# Reading a Nanobody Interface on a CoA-Binding Protein

The surface covered by this binder is a patchwork: exposed loops carrying a proline, a glycine and an asparagine, greasy patches beside them, and a few charged side chains around the rim. It belongs to a CoA-binding protein from Lentisphaerota, and the chain shown may be one domain of it. The binder is a nanobody, a single antibody domain that reaches its target mainly through three loops, CDR1 to CDR3. Structures and outcomes alike were computed, inferred from how a model judged each interface, and nothing was measured.

Target sequence: MNAGKNSNIVVLGASNKPEKYSYMAVDMLKSHGFNVIPVHPSGISVCNLDTKRSLLEINASIDTLSIYVNSSLSSRESEAILKLNPRRIIFNPGTENPSLENICSQKGIEVIHACTLVLLRTSSF

Starting nanobody: QVQLQQSGGGLVQAGGSLRLSCAASGRTFRTIFDGWFRQAPGKEREFVGGIDGTSGTTTYADSVRGRFTISRDDAKATVYLQMNSLKPEDTAVYYCATLLLVEDEDYIDYIEIWGQGTQVTVSS

Here is the predicted structure of the unmutated complex.
């Protein structure tokens, strides 16, 4: 199910470098009118947005969590992700984590394998 | 340092066939997707078809489905576009492109590499 306007969107592994796909995802989400929360341990601003250092710093209801980290890191974040309890989670290509995906599905979180940029460009986000 | 070298192409009569090749060289990363695109004069570049890097699943634009076939030879790091039943409207510069997975520590990114392009001209 697509995200509504003004929904809260978390990008885990957001880069502050404009040439990175995770940066482009934050930028495009912002331009589409979403409330974007970039997450990276560096805490460096992305697209003039305040970056959270950890998922645990987030105190808002989250519609979508978009993943730009490998399965090792997302496994370490499993408890934080489940506590975040997003309506849906998008695993971008190369970020697949079958164990985490199964746990998320069992908790009622919608699991999507897709490129976040493609979903945005095709109005399917 | 990944480069895509295209070969094939040329002039062919309508109804004819051509096979385009796209060979990757240099250090290789995991391939997410290999695609073929084309650009006719005065038009925007359009998707022709592609092959998933893991599953090998192919997808095609409606305008070429049933006439074009994509295949991959992993040993040669080469992707092919077999073009059959060619029509004058298939005339274009054809480009191959590869989306590669890049992993920096635990962070995922991608790089998009394009071939140099090859002209395909289909005469009526």
């Amino acid at each position: 199910m697509n995200a509504g306007k003004n929904s809260n969107i978390v990008v885990l592994g957001a880069s502050n470098k404009p040439e990175k796909y995770s940066y482009m995802a934050v930028d495009m989400l912002k331009s589409h009118g979403f409330n974007v929360i970039p997450v990276h341990p560096s805490g460096i601003s992305v697209c003039n947005l305040d970056t959270k250092r950890s998922l645990l710093e987030i105190n808002a209801s989250i519609d979508t969590l978009s993943i730009y980290v490998n399965s090792s890191l997302s496994s370490r974040e499993s408890e934080a992700i489940l506590k975040l309890n997003p309506r849906r989670i998008i695993f971008n290509p190369g970020t697949e984590n079958p164990s985490l995906e199964n746990i998320c599905s069992q908790k009622g979180i919608e699991v999507i394998h897709a490129c976040t940029l493609v979903l945005l460009r095709t109005s399917s986000f | 340092q990944v480069q895509l070298q295209q070969s094939g192409g040329g002039l062919v009569q309508a109804g004819g066939s051509l096979r385009l090749s796209c060979a990757a060289s240099g250090r290789t990363f995991r391939t997410i997707f290999d695609g073929w695109f084309r650009q006719a004069p005065g038009k925007e570049r359009e998707f022709v078809g592609g092959i998933d890097g893991t599953s090998g699943t192919t997808t095609y634009a409606d305008s070429v489905r049933g006439r074009f076939t994509i295949s991959r030879d992993d040993a040669k790091a080469t992707v092919y576009l077999q073009m059959n039943s060619l029509k004058p409207e298939d005339t274009a510069v054809y480009y191959c492109a590869t989306l590669l997975l890049v992993e920096d520590e635990d962070y995922i990114d991608y790089i998009e590499i394009w071939g140099q392009g090859t002209q395909v001209t289909v005469s009526s």

Numbering runs sequentially along each chain. In the starting model, CDR3 did most of the work. Binder Asp106 and Ile108 paired through their backbones with target Asn70 and Tyr68, Asp109 formed a salt bridge with target Lys20, and Tyr107 and Tyr110 covered neighbouring patches. From CDR1, Ile32 rested on target Pro93. Each mutant below was compared with the current lead, the best design up to that point.

## 1. p.Ile32Gln and p.Tyr110Met

The p.Ile32Gln, p.Tyr110Met mutant, with one swap in CDR1 and one in CDR3, was predicted to bind the target far less tightly than the current lead, which stayed in place. Ile32 had rested on target Pro93; Gln32 only grazed it. Tyr110 had lain against target Tyr21, Tyr68 and Pro93, with its side chain hydrogen-bonded to the Pro93 backbone. Met110 kept Tyr21 and Pro93 and reached Cys115, but lost Tyr68 and that hydrogen bond. Methionine has no hydroxyl, which probably contributed, though the two swaps cannot be separated.

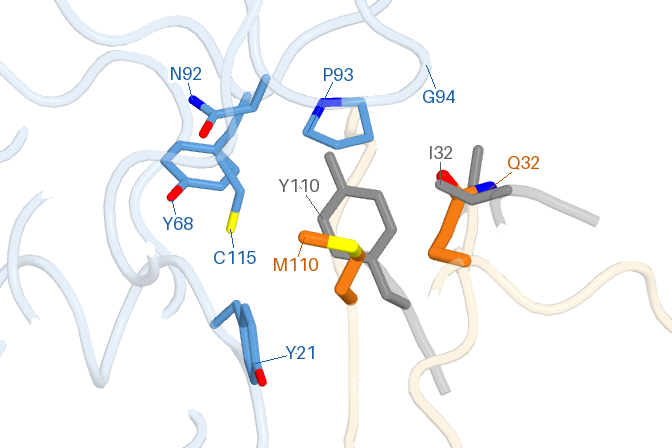
Close-up of p.Ile32Gln and p.Tyr110Met, with old side chains in gray, new ones in orange, and target Tyr21, Tyr68, Asn92, Pro93, Gly94 and Cys115 in blue. In every panel, a dashed line is a polar contact in that particular model; the text counts only contacts that most of the models share.

## 2. p.Ile32Met and p.Asp109Tyr

Under the p.Ile32Met, p.Asp109Tyr mutant, interaction with the target was predicted to be strongly disfavoured, and the lead was kept. Ile32 had its contact with target Pro93. Asp109, in CDR3, had a salt bridge with target Lys20 and a side-chain hydrogen bond to the backbone of Tyr21. The model could not place the mutant reliably, so no new contacts can be read. One likely factor is charge: a neutral tyrosine cannot form a salt bridge with lysine.

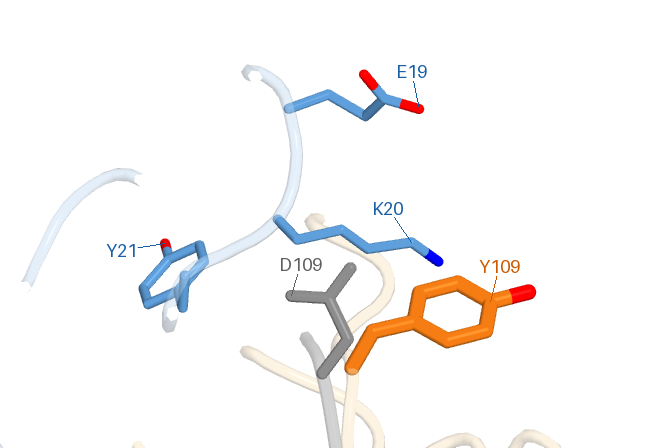
Close-up of p.Asp109Tyr, with target Glu19, Lys20 and Tyr21.

## 3. p.Leu100Gln, p.Glu105Tyr and p.Tyr107Ile

These three CDR3 swaps likely made the nanobody a much looser binder than the current lead, which was retained. Leu100 had no lasting contact with the target, and Glu105 merely brushed Asn70. Tyr107 was the busy one, lying across target Gly13, His40, Val69 and Leu73. The mutant's placement was too uncertain to show what replaced those contacts. Isoleucine is smaller than tyrosine and has no ring, so it may have covered this patch poorly, but the other swaps could also have contributed.

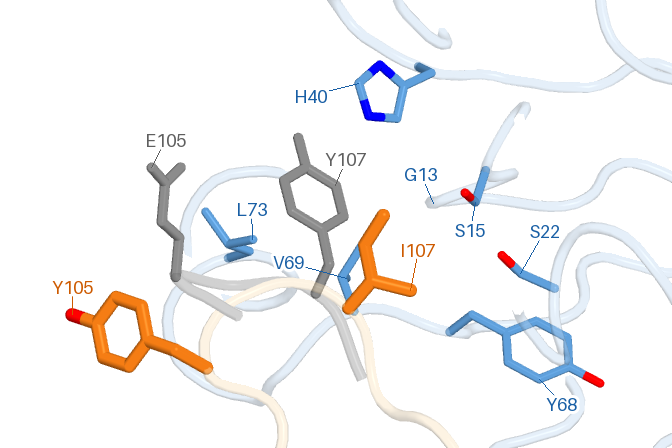
Close-up of p.Glu105Tyr and p.Tyr107Ile, with target Gly13, Ser15, Ser22, His40, Tyr68, Val69 and Leu73.

## 4. p.Leu101Tyr, p.Asp106Gln and p.Tyr110Ala

The p.Leu101Tyr, p.Asp106Gln, p.Tyr110Ala mutant was predicted to bind the target far less tightly than the current lead, which stayed. All three positions are in CDR3. Leu101 had touched target Gly94. Asp106 had paired with Asn70 through backbone and side chain, rested on Leu73 and formed a salt bridge with Arg76. Tyr110 had its contacts with Tyr21, Tyr68 and Pro93. Again the model gave no dependable placement. Alanine offers neither the ring nor the hydroxyl of Tyr110, a plausible part of the loss, but no swap was tested alone.

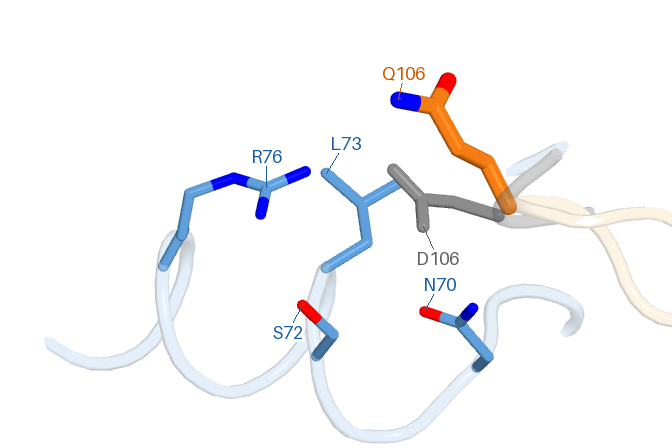
Close-up of p.Asp106Gln, with target Asn70, Ser72, Leu73 and Arg76.

## 5. p.Ile32Val, p.Phe33Tyr and p.Val102Thr

Under the p.Ile32Val, p.Phe33Tyr, p.Val102Thr mutant, interaction with the target was predicted to be favoured, and all three swaps were carried forward. In CDR1, Val32 kept the contact with target Pro93, while Tyr33 gained contacts with Pro93 and Val118 that Phe33 had lacked. In CDR3, residue 102 had no steady contact before or after. There were costs: Glu103 lost its hydrogen bond and packing with Asn70, and Asp106 lost its side-chain hydrogen bond there. The new Tyr33 contacts may have outweighed them, although the swaps came as a set.

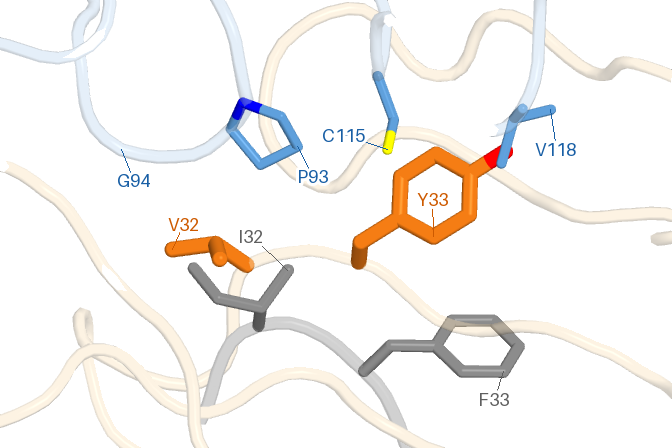
Close-up of p.Ile32Val and p.Phe33Tyr, with target Pro93, Gly94, Cys115 and Val118.

## 6. p.Asp52Val and p.Thr54Lys

This pair of CDR2 swaps likely made the nanobody a tighter binder than the current lead, and both were carried forward. Asp52 had sat near target Glu96, negative facing negative. Val52 carried no charge and lightly touched Glu96, His113 and Ala114. Thr54 had a hydrogen bond to Glu96; Lys54 gave that up but still lay against it. Elsewhere, Val32 reached Gly94 and Asp106 formed a salt bridge with Arg76. Relief of the like-charge clash is a reasonable explanation, but the swaps' shares are unknown.

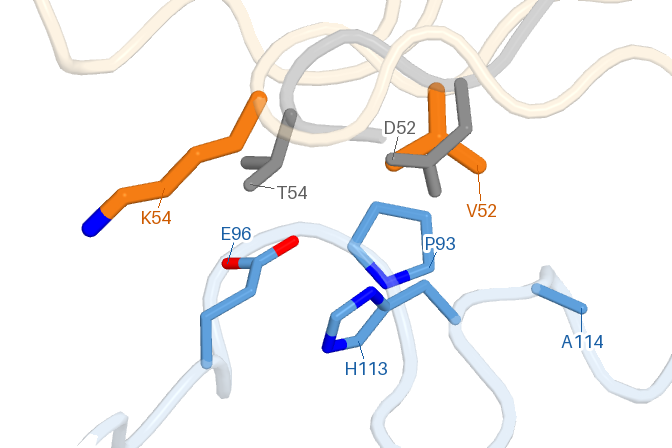
Close-up of p.Asp52Val and p.Thr54Lys, with target Pro93, Glu96, His113 and Ala114.

## 7. p.Lys54His, p.Leu99Ile and p.Tyr110Leu

The p.Lys54His, p.Leu99Ile, p.Tyr110Leu mutant was predicted to bind the target far less tightly than the current lead, which was unchanged. Lys54, in CDR2, had lain along target Glu96. In CDR3, Leu99 had rested on Tyr21, while Tyr110 touched Tyr21 and Pro93 and hydrogen-bonded to the Pro93 backbone. None of the replacements could be located with confidence. Leucine cannot supply the tyrosine's side-chain hydrogen bond, which may be part of the story.

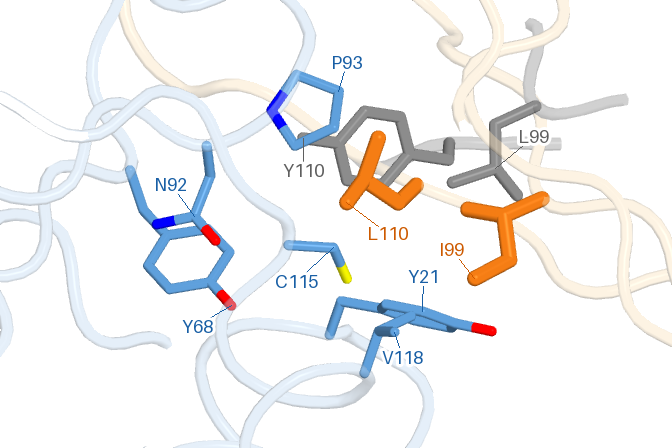
Close-up of p.Leu99Ile and p.Tyr110Leu, with target Tyr21, Tyr68, Asn92, Pro93, Cys115 and Val118.

## 8. p.Thr59Tyr and p.Ile108Tyr

Under the p.Thr59Tyr, p.Ile108Tyr mutant, interaction with the target was predicted to be strongly disfavoured, so the lead stood. Thr59, at the end of CDR2, had touched target Val118. Ile108, in CDR3, had paired with Tyr68 through its backbone while its side chain nestled among Tyr68, Val69, Asn70 and Thr95. The mutant's pose was unclear. Both swaps brought in a much bulkier side chain, and poor fit is a fair suspicion at either position.

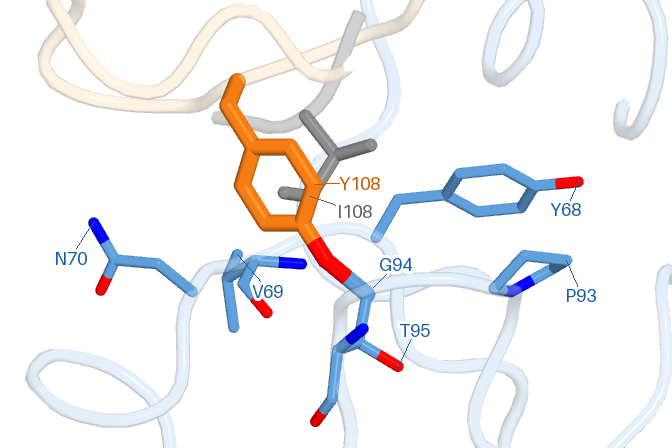
Close-up of p.Ile108Tyr, with target Tyr68, Val69, Asn70, Pro93, Gly94 and Thr95.

## 9. p.Ile108Tyr and p.Asp109Glu

These neighbouring CDR3 swaps likely made the nanobody a much looser binder than the current lead, which was kept. This time the contacts could be read. Tyr108 kept only Thr95, losing the backbone pairing with target Tyr68 and the packing on Tyr68, Val69 and Asn70. Glu109 preserved both the packing and the salt bridge with Lys20, as its matching charge would allow. Tyr33 also lost Val118. The contacts therefore point towards position 108, without proving it.

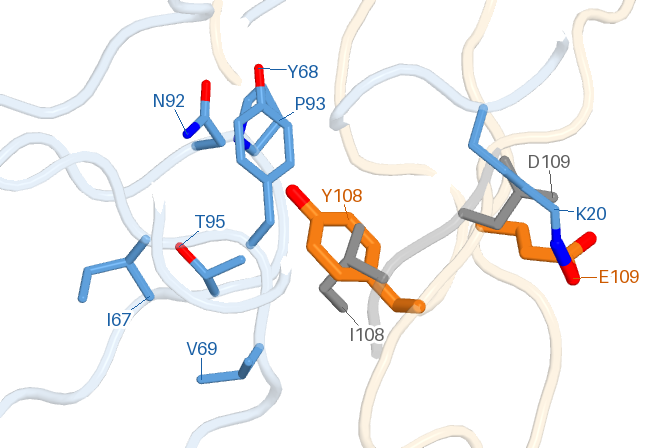
Close-up of p.Ile108Tyr and p.Asp109Glu, with target Lys20, Ile67, Tyr68, Val69, Asn92, Pro93 and Thr95.

## 10. p.Lys54Val, p.Tyr107Asp and p.Asp109Glu

The p.Lys54Val, p.Tyr107Asp, p.Asp109Glu mutant was predicted to bind the target about as well as the current lead, and its swaps were not carried forward. Val54 still rested on target Glu96, and Glu109 kept its salt bridge with Lys20. Asp107 exchanged the tyrosine's broad contact with Gly13, His40, Pro41, Val69 and Leu73 for a hydrogen bond to His40. Val52 and Ser55 also gained contacts with His113. These gains may have offset the lost packing.

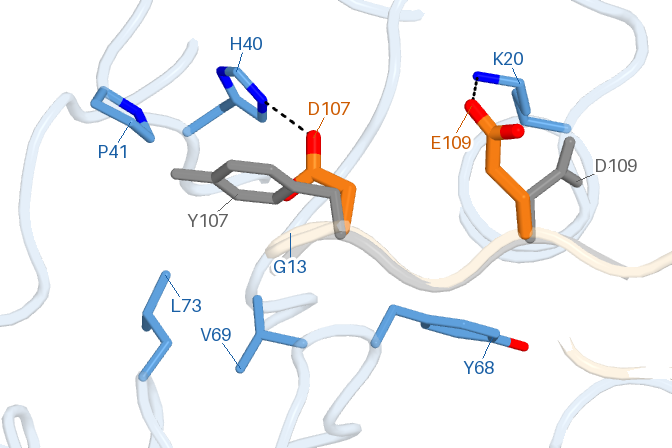
Close-up of p.Tyr107Asp and p.Asp109Glu, with target Gly13, Lys20, His40, Pro41, Tyr68, Val69 and Leu73.

## 11. p.Leu101Thr and p.Asp106Gly

Under the p.Leu101Thr, p.Asp106Gly mutant, interaction with the target was predicted to be favoured, and both CDR3 swaps were carried forward. Thr101 touched target Pro93 and Gly94 only lightly, where Leu101 had packed against Gly94. Gly106 lost the contact with Leu73 and the salt bridge with Arg76, yet kept its backbone pairing with Asn70. Glu103 recovered its hydrogen bond and packing with Asn70, and Tyr110 regained Tyr68, while Glu105 lost a backbone hydrogen bond to Asn70. This mixed ledger does not clearly explain the gain.

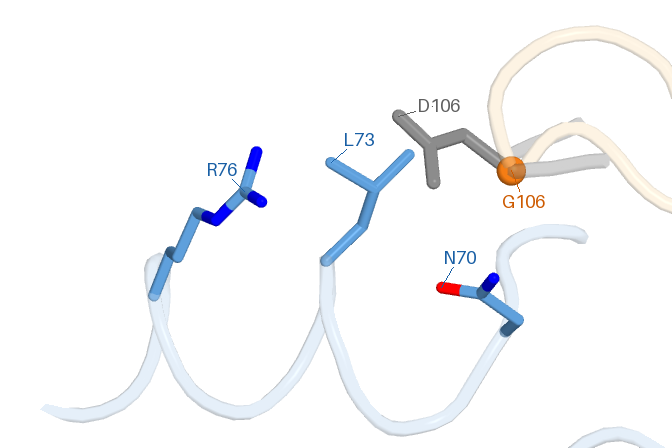
Close-up of p.Asp106Gly, with target Asn70, Leu73 and Arg76.

## 12. p.Val32His and p.Ser55Glu

This CDR1 and CDR2 pair likely made the nanobody a much looser binder than the current lead, which remained. Val32 had rested on target Pro93 and Gly94; His32 held no steady contact. Glu55 replaced Ser55's packing on His113 with a hydrogen bond. Nearby, Lys54 lost Glu96 and Thr59 lost Val118. The more polar histidine probably suited the proline surface less well than valine, but Glu55 may share the blame.

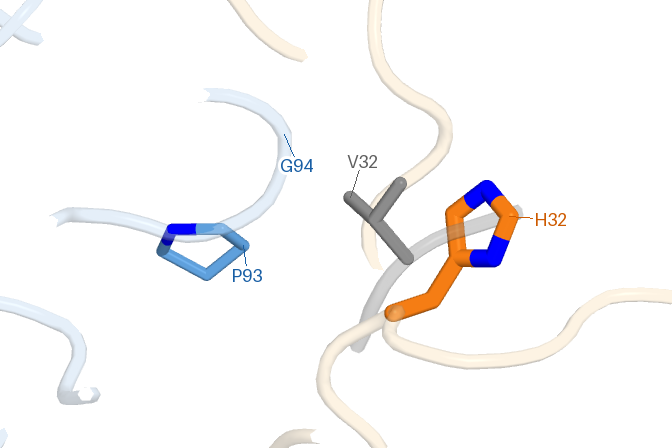
Close-up of p.Val32His, with target Pro93 and Gly94.

## 13. p.Leu99Ala, p.Ile108Val and p.Asp109Tyr

The p.Leu99Ala, p.Ile108Val, p.Asp109Tyr mutant was predicted to bind the target far less tightly than the current lead, which stayed. Ala99 lost the contact with target Tyr21. Val108 kept every listed contact of Ile108, including the backbone pairing with Tyr68. Tyr109 still lay against Lys20 but lost the salt bridge and the hydrogen bond to the Tyr21 backbone. Thr59 gained Thr122. Loss of the negative charge at 109 is a likely contributor, alongside the shortened residue 99.

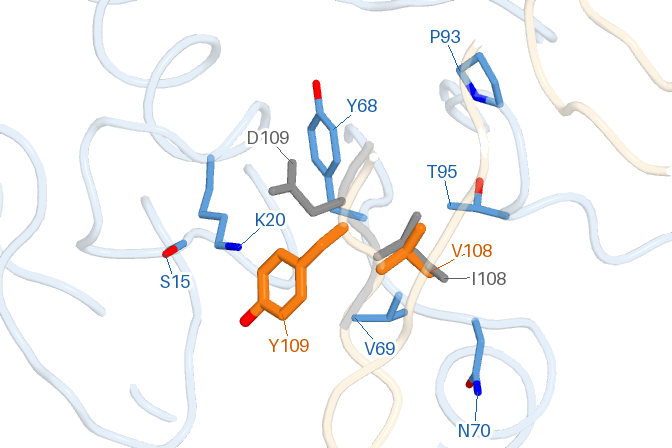
Close-up of p.Ile108Val and p.Asp109Tyr, with target Ser15, Lys20, Tyr68, Val69, Asn70, Pro93 and Thr95.

## 14. p.Ser55Ala, p.Ile108Val and p.Asp109Tyr

Under the p.Ser55Ala, p.Ile108Val, p.Asp109Tyr mutant, interaction with the target was predicted to be strongly disfavoured, and the lead held. Val108 again kept its contacts, and Tyr109 again lost the salt bridge with target Lys20 and the hydrogen bond to Tyr21. Ala55 only skimmed His113. Val52 gained Pro93 and His113, but Tyr33 lost Val118 and Lys54 lost Glu96. The missing charge at 109 is again a plausible cause, not an isolated one.

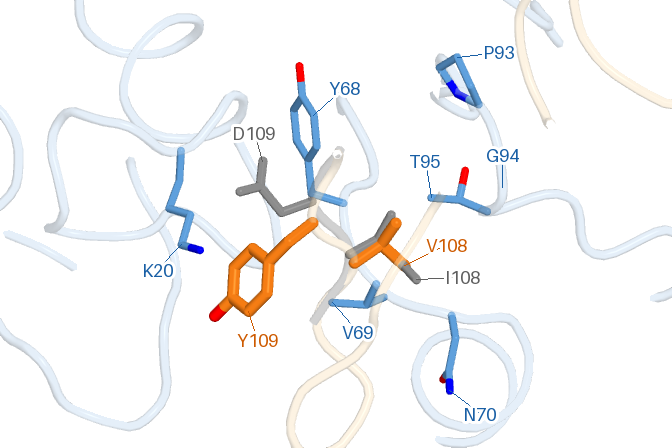
Close-up of p.Ile108Val and p.Asp109Tyr, with target Lys20, Tyr68, Val69, Asn70, Pro93, Gly94 and Thr95.

## 15. p.Lys54Asn, p.Leu99Val and p.Tyr107Val

These three swaps likely made the nanobody a looser binder than the current lead, which was retained. Asn54 still rested on target Glu96. Val99 lost its hold on Tyr21, and Val107 kept only Gly13 from a patch that had included His40, Pro41, Val69 and Leu73. Ile108 also lost Val69. Shorter side chains at 99 and 107 probably left the surface less well covered.

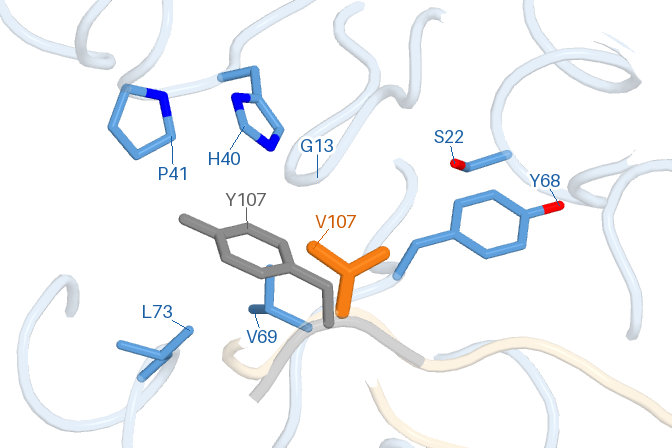
Close-up of p.Tyr107Val, with target Gly13, Ser22, His40, Pro41, Tyr68, Val69 and Leu73.

## 16. p.Thr101Ser, p.Asp109Glu and p.Tyr110His

The p.Thr101Ser, p.Asp109Glu, p.Tyr110His mutant was predicted to bind the target far less tightly than the current lead, which was unchanged. Ser101 lost even Thr101's light touch. Glu109 kept the salt bridge with target Lys20 but not the hydrogen bond to the Tyr21 backbone. His110 kept Tyr21 and the hydrogen bond to the Pro93 backbone, but lost its packing on Tyr68 and Pro93. The smaller ring may have covered less surface, though the swaps remain entangled.

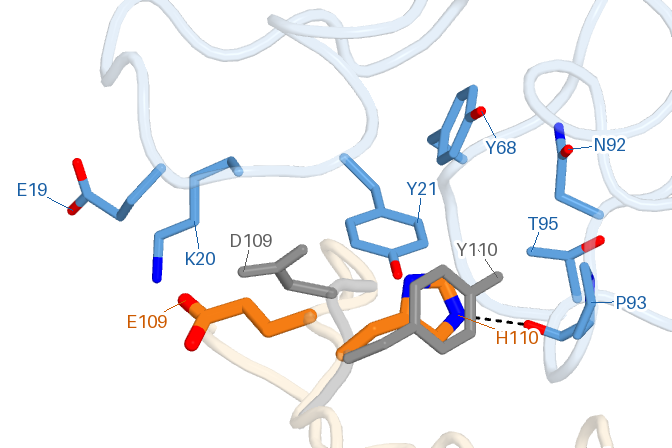
Close-up of p.Asp109Glu and p.Tyr110His, with target Glu19, Lys20, Tyr21, Tyr68, Asn92, Pro93 and Thr95.

## The best design and what this target wants

The best design was the mutant from section 11, carrying Val32, Tyr33, Val52, Lys54, Thr101, Thr102 and Gly106. It was predicted to bind far better than the starting nanobody.

Final nanobody: QVQLQQSGGGLVQAGGSLRLSCAASGRTFRTVYDGWFRQAPGKEREFVGGIVGKSGTTTYADSVRGRFTISRDDAKATVYLQMNSLKPEDTAVYYCATLLTTEDEGYIDYIEIWGQGTQVTVSS

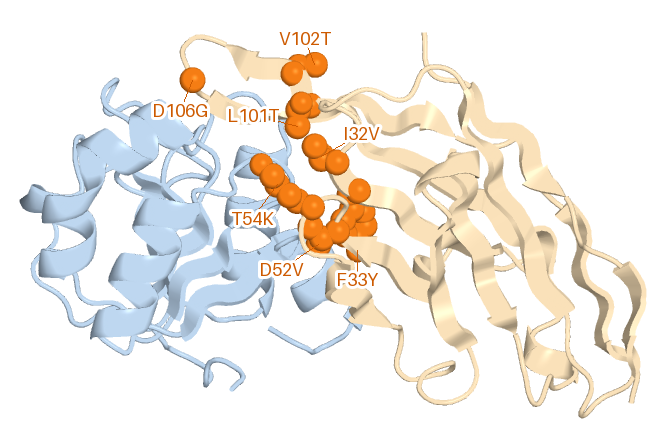
The whole final complex, with the target in pale blue, the binder in pale orange, and side chains that differ from the start as orange spheres.

The predictions favoured a CDR3 that combined backbone pairing with well-filled side-chain contacts. At 110, tyrosine served target Tyr21, Tyr68 and Pro93; methionine, alanine, leucine and histidine all appeared in much weaker mutants. At 109, an acid suited Lys20. Tyrosine there always accompanied a large loss, whereas glutamate kept the salt bridge and was tolerated in one combination. At 108, isoleucine fitted well and tyrosine was best avoided; valine kept the contacts, but its own effect was unresolved. Leucine at 99 was favoured for reaching Tyr21, since every mutant that replaced it did worse.

Position 107 was less strict. Tyrosine covered a broad patch, and aspartate was tolerated alongside other swaps, but isoleucine and valine came with losses. Glycine at 106 was compatible with the backbone pairing to Asn70, although why its mutant improved was unclear.

Around Pro93, the predictions favoured a small greasy residue at 32 and tyrosine at 33. Near Glu96, they favoured avoiding a negative charge at 52. Lysine worked at 54, but valine's tolerance in a combination suggests that a positive charge was not essential. Serine at 55 was the safer choice beside His113, as alanine and glutamate appeared only in much weaker mutants. Most of these swaps travelled in groups, so each preference is a guide for the next design, not a settled rule.